Student: The target is the addiction module toxin RelE from Bacillota: MNKKQVLAELVKNLEECSERGYVFHPKFMYEFQVLLKNATGNEKEIFTLLVKQLNFLKELGTNVCKADSNEIIKNQDRDYYSLHLSGKNFNFRLLMAFDEKDTPKFLVAFYERAGKKKTDYTQYKKVLDSRFEEV

The starting minibinder is: QFDFDDDDIDKKHKKQFDKNNKKFKKLYKKYVKKKGGDVKLTKRQYYLLQFVINLAIIFYEYLGDDFDEDDLDEFLDSIIDRVVKKFRKLQK

Backbone model:
């Protein structure tokens, strides 16, 4: 797939997310843009992996934690999920949850140290709870 | 309309994101005027469209010399039209 085709495929997938009612918190969208700008030269691979994770989410629902190196974040009121966008030169985490109708809400995006497979999510639990309720 | 606070913005990227958001708002305003002002998006739809357009701008910069600025505006206009039409279909 060339660069223009990757962008077109990403746009198509985001349109489908909207059709299915997925929610993207504005601060998640900002954080993802910061990650992308700090990973110049890797945009094609990052977008390809994002499309892959969105497809996993569509096909697997709450079982998305079992795809790739994705993680589940156990929490008292609800579980959170970490979708991994990991490559040679970047290691991103997209944190999301499902609402009561199993509709995804994307809440936090951040980078993790390159090569690290398991992340300590303790520091994110409060912001995840807050952002989940904001949208 | 929910907007970012300045304190939440990485200072390194603030100028570029302000520029990208201004470009999106200009293109979207032009699109709305072209449609007679009757473009009704939810807050969620507007934010997602803004996100898509900002990602497209960032990706265009990654392409480097493969595109000129006029081609970018045409590309963004086509995305806005296609996405808004799909969002409007969902509202029926």
């Amino acid at each position: 797939m060339n660069k223009k085709q990757v962008l077109a495929e990403l746009v198509k997938n985001l349109e489908e997310c909207s059709e299915r009612g997925y929610v993207f918190h504005p601060k998640f969208m900002y954080e993802f843009q910061v990650l992308l700008k700090n990973a110049t030269g890797n945009e094609k691979e990052i977008f390809t992996l994002l499309v892959k994770q969105l497809n996993f989410l569509k096909e697997l629902g709450t079982n998305v934690c079992k795809a790739d190196s994705n993680e589940i974040i156990k929490n008292q009121d609800r579980d959170y999920y970490s979708l991994h966008l990991s490559g040679k030169n970047f290691n991103f985490r997209l944190l999301m949850a499902f609402d009561e109708k199993d509709t995804p809400k994307f809440l936090v995006a951040f980078y993790e140290r390159a090569g690290k497979k398991k992340t300590d999510y303790t520091q994110y639990k409060k912001v995840l709870d807050s952002r989940f309720e904001e949208v | 309309q929910f907007d970012f606070d300045d304190d939440d913005i990485d200072k390194k990227h603030k100028k570029q994101f302000d520029k990208n958001n201004k470009k999106f708002k200009k293109l979207y305003k032009k699109y709305v005027k072209k449609k007679g002002g009757d473009v009704k998006l939810t807050k969620r739809q507007y934010y997602l469209l803004q996100f898509v357009i900002n990602l497209a701008i960032i990706f265009y910069e990654y392409l480097g010399d493969d595109f000129d600025e006029d081609d970018l505006d045409e590309f963004l206009d086509s995305i806005i039209d296609r996405v808004v039409k799909k969002f409007r279909k969902l509202q029926k």

Where do they meet?

Tutor: The binder's second helix lies along a mostly helical target surface, where hydrophobic L7, V11, L14, F32 and F47 are bordered by polar E15, S18, Q33 and K37. All structures and outcomes here are computed, with no experimental check.

Student: Taking the starting design as the running best, what about binder substitutions F2I and L90V? F2, in the opening loop, touches target P26; L90, in the third helix, touches target E19.

Tutor: Predicted binding is essentially unchanged, so neither is kept. I2 has no steady partner, while V90 still meets E19. The P26 contact from position 2 seems dispensable.

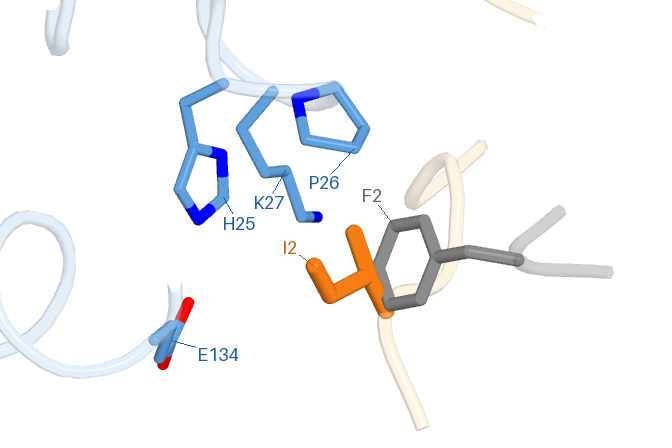
F2I near target P26, with the old binder overlaid on the new pose: old side chain gray, new orange, target residues blue. These views use one predicted model apiece and draw its polar contacts as dashes; the description keeps to bonds found in a majority of the models.

Student: And F4D, where the loop's F4 rests against target P26 and Y30?

Tutor: Predicted affinity falls. D4 makes no lasting contact, probably because a small, charged side chain cannot cover those rings.

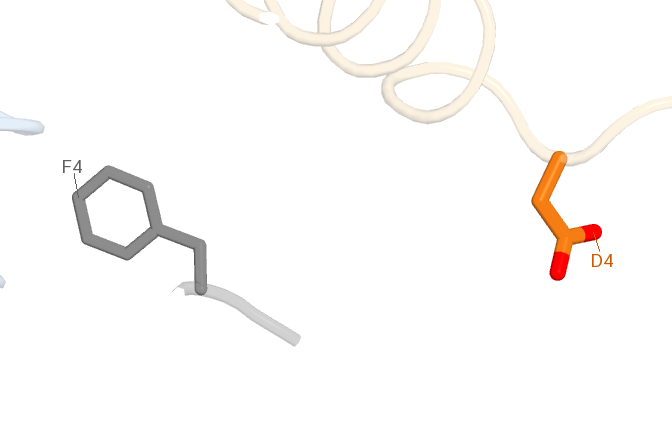
F4D, with the old binder overlaid on the new pose and no target residue close enough to draw.

Student: What about N54M with L55F in the second helix? N54 touches target Q33, and L55 target F32.

Tutor: The modelled interaction gets much weaker. M54 only grazes Q33, while F55 reaches target L10, F32, L36 and F47. Neighboring binder residues lose contacts, suggesting that the ring wedges the surfaces apart, though N54M may contribute.

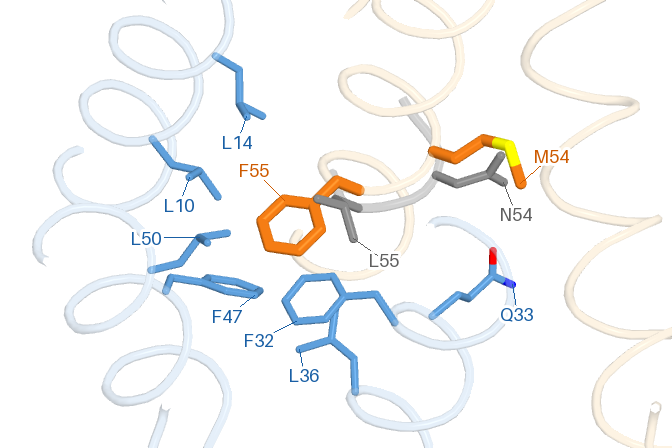
L55F and N54M among target L10, F32, Q33, L36 and F47.

Student: How do D8N and V52H fare? First-helix D8 forms a salt bridge with target K27, and second-helix V52 touches target V11 and L14.

Tutor: Computed binding goes down. N8 loses the bridge, and H52 sets a polar ring against V11, L14 and target E15. Either could be costly.

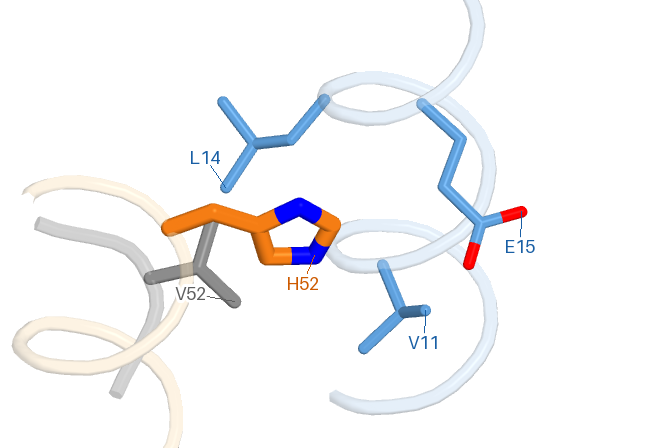
V52H beside target V11, L14 and E15.

Student: Suppose L55F comes with Y47N, replacing a second-helix tyrosine that lies against target P26 and M29?

Tutor: Predicted affinity falls sharply. N47 hardly reaches M29, and F55 again extends among the target's hydrophobic residues. L55F is common to both large losses, making it the suspect, although it never appears alone.

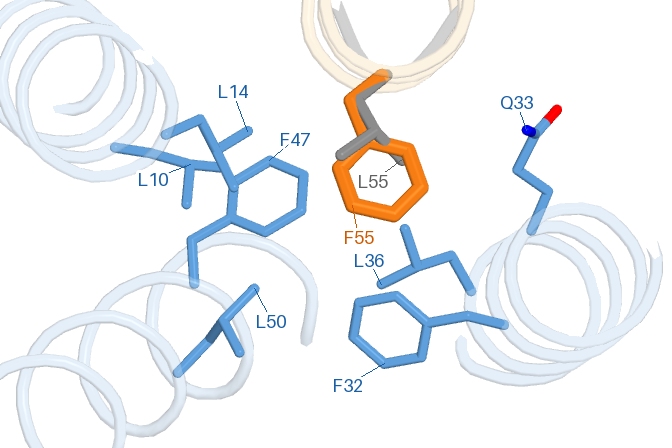
L55F among target L10, F32, L36, F47 and L50.

Student: And R44N? This second-helix arginine touches target V23.

Tutor: Computed binding holds about level, and R44 stays. N44 scarcely meets V23, so that contact appears to matter little.

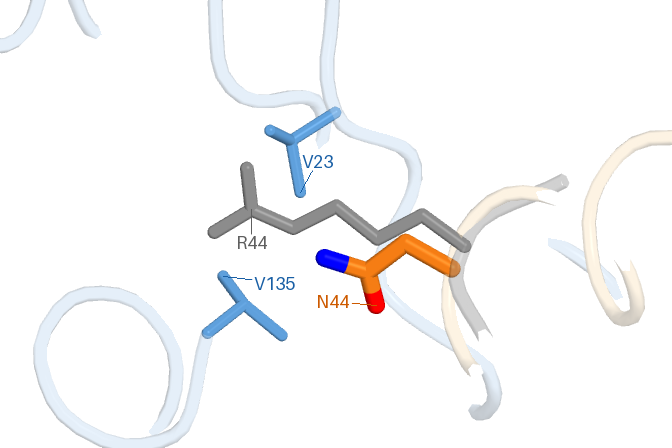
R44N near target V23 and V135.

Student: What about L63I and F87L? L63, in the second helix, touches target K3; F87, in the third, touches target S18.

Tutor: The modelled interaction is about as strong, and neither is adopted. I63 keeps K3 and adds target L7, while L87 keeps S18. These hydrophobic replacements seem tolerated.

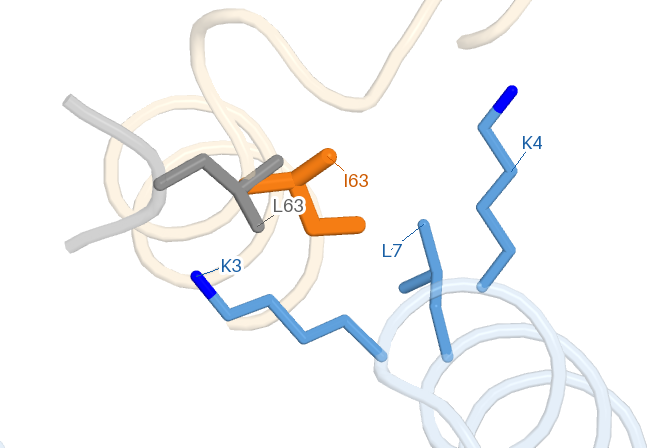
L63I beside target K3, K4 and L7.

Student: And I9Y with F59L? First-helix I9 meets target Y30; second-helix F59 spans target K3, L7, E43 and F47.

Tutor: Predicted binding is reduced. Y9 has no steady contact, and L59 retains only L7 and F47. Lost packing at either position could explain it.

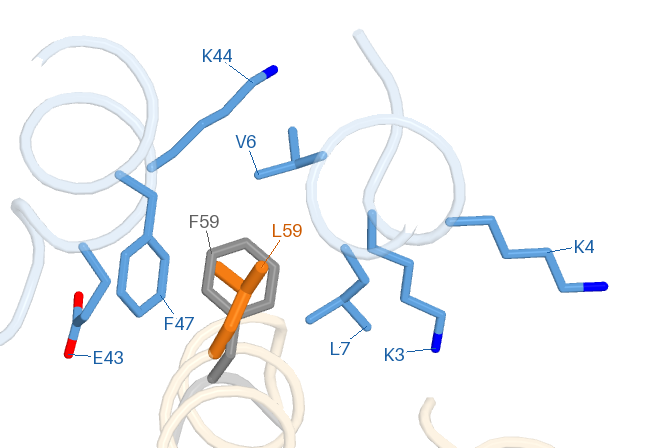
F59L among target K3, L7, E43 and F47.

Student: Take H13E and L48S. First-helix H13 touches target V34 and K37 and hydrogen-bonds to N38; second-helix L48 touches target S18 and F24.

Tutor: Predicted affinity barely moves, so neither is kept. The pose shifts, E13 retains V34 and the N38 bond, and S48 hydrogen-bonds to S18. That new bond may offset lost packing.

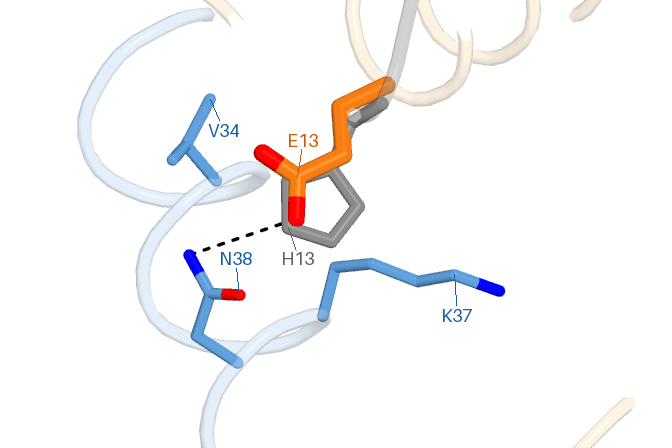
H13E near target V34, K37 and N38.

Student: What of L48V and V52L, whose original residues meet target S18 and F24, and V11 and L14, respectively?

Tutor: The pair is computed to be unfavorable. Both keep their partners, so the contacts offer no clear explanation. Shape may matter as well as hydrophobicity.

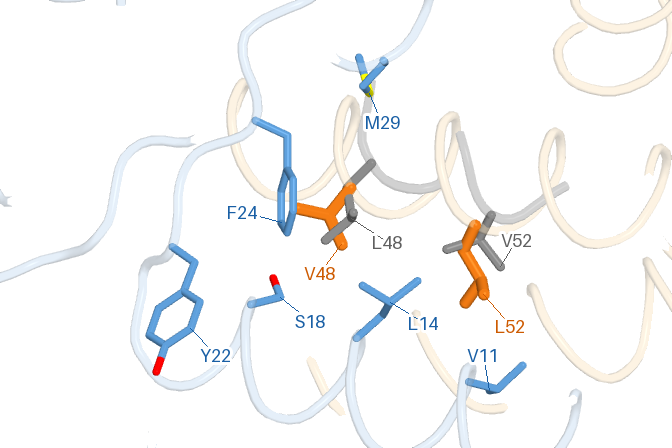
L48V and V52L near target V11, L14, S18 and F24.

Student: And F4Y with H13D? F4 covers target P26 and Y30, and H13 meets target V34, K37 and N38.

Tutor: Predicted binding is about the same, leaving the starting design as the running best. Y4 keeps Y30, while D13 only brushes the target. Compared with F4D, this suggests that a ring is useful at position 4.

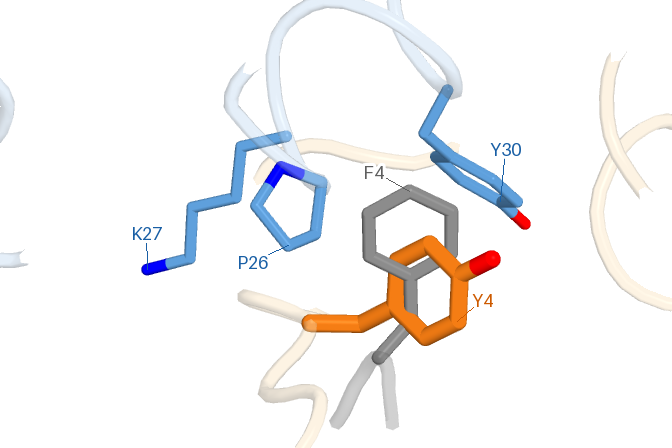
F4Y near target P26, K27 and Y30.

Student: What does F59A do to the position spanning target K3, L7, E43 and F47?

Tutor: Predicted affinity rises, and this mutant becomes the running best. A59 touches only F47, but the pose shifts: binder F51 gains target F24, L55 gains L14, and L63 gains V6. Removing the ring plausibly lets the helix settle differently. Leucine may be too large to allow that, though I9Y clouds the comparison.

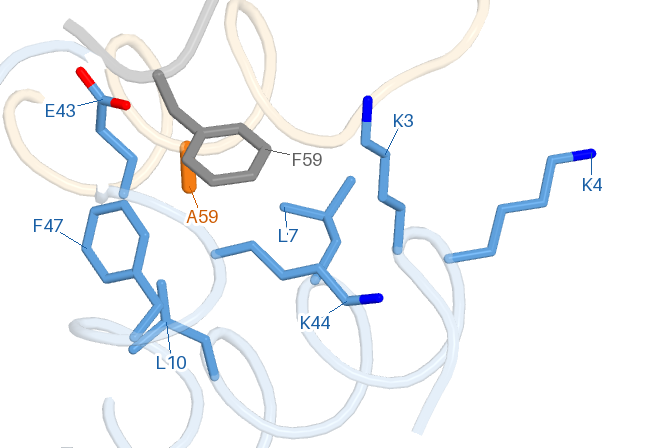
F59A among target K3, L7, E43 and F47.

Student: On that background, what about F2V? F2 now only grazes target P26.

Tutor: Computed binding is effectively unchanged, and F2 stays. V2 meets target V135 to no evident benefit, again suggesting a permissive position.

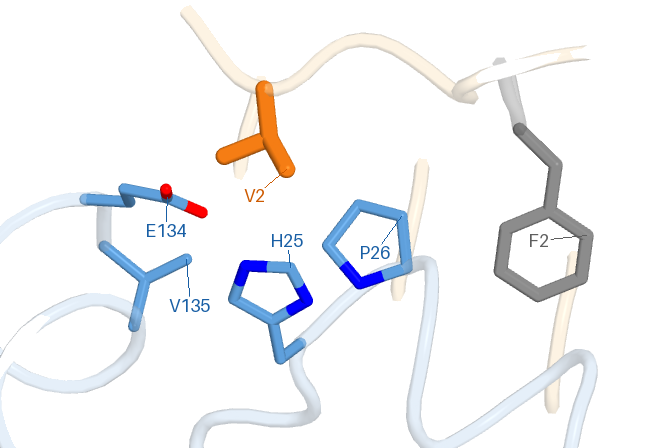
F2V near target P26 and V135, with the old binder overlaid on the new pose.

Student: And L48S with Y62W? L48 touches target S18 and F24; second-helix Y62 now touches target E43.

Tutor: The modelled interaction gets stronger, and both enter the running best. S48 hydrogen-bonds to S18. W62 makes a backbone hydrogen bond with target K3 and spreads over K3, V6, E43, K44 and F47, taking over contacts from binder L63. Its broad ring probably suits those hydrophobic groups and long side-chain stems, but neither substitution is isolated.

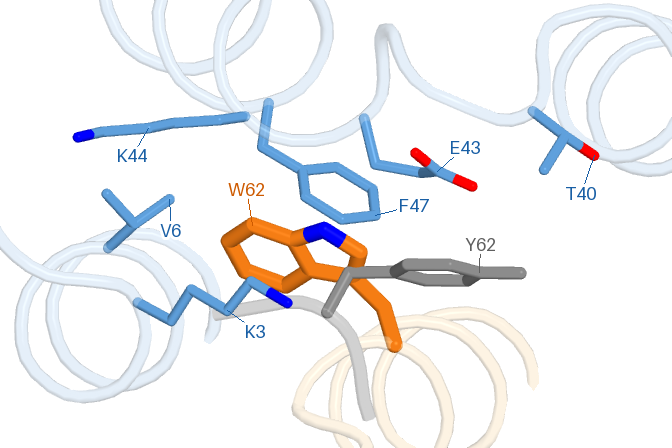
Y62W among target K3, V6, E43, K44 and F47.

Student: What about F51L and I79V? Second-helix F51 nestles among target L14, F24, F28, M29 and F32; third-helix I79 touches target V11 and E15.

Tutor: Computed binding goes down. L51 retains only F24 and M29, while V79 keeps its partners. An underfilled aromatic pocket is the likelier cause, though I79V could contribute.

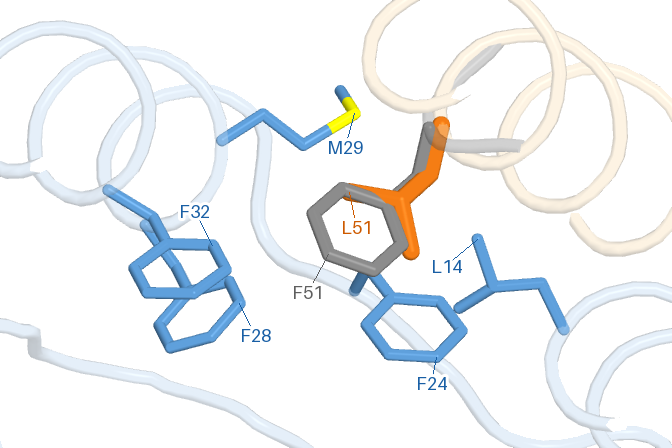
F51L among target L14, F24, F28, M29 and F32.

Student: And N54Q, where N54 now hydrogen-bonds to target Q33?

Tutor: Predicted binding is much the same, so N54 stays. The longer Q54 hardly touches Q33, suggesting that the bond contributes little.

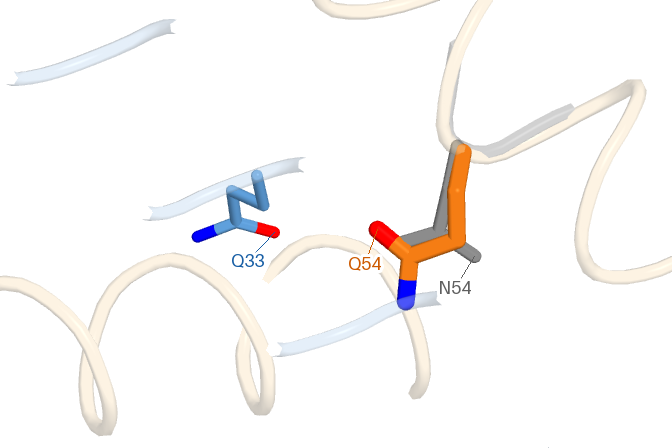
N54Q beside target Q33.

Student: Which design is best overall?

Tutor: The one carrying L48S, F59A and Y62W, with a confidently modelled interface and predicted binding far above the start: QFDFDDDDIDKKHKKQFDKNNKKFKKLYKKYVKKKGGDVKLTKRQYYSLQFVINLAIIAYEWLGDDFDEDDLDEFLDSIIDRVVKKFRKLQK

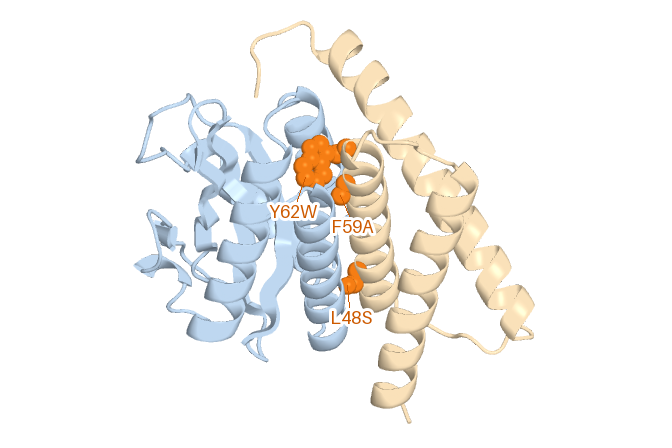
The final complex, with the target pale blue, the binder pale orange and the substituted side chains as orange spheres.

Student: So what does this target want?

Tutor: The predictions favor a closely fitted second helix: aromatic F51 in the pocket around target F24 and F32, aliphatic V52 and L55 against target L14, small A59 over target F47, and broad W62 by target V6 and K44. Binder S48 offers target S18 a hydrogen bond, and binder R82 and K86 pair with target E15 and E19. Binder positions 2 and 44 looked tolerant. The predictions argue against aspartate at 4 and phenylalanine at 59 and, from paired substitutions, against phenylalanine at 55, shrinking F51, or replacing V52 with something larger.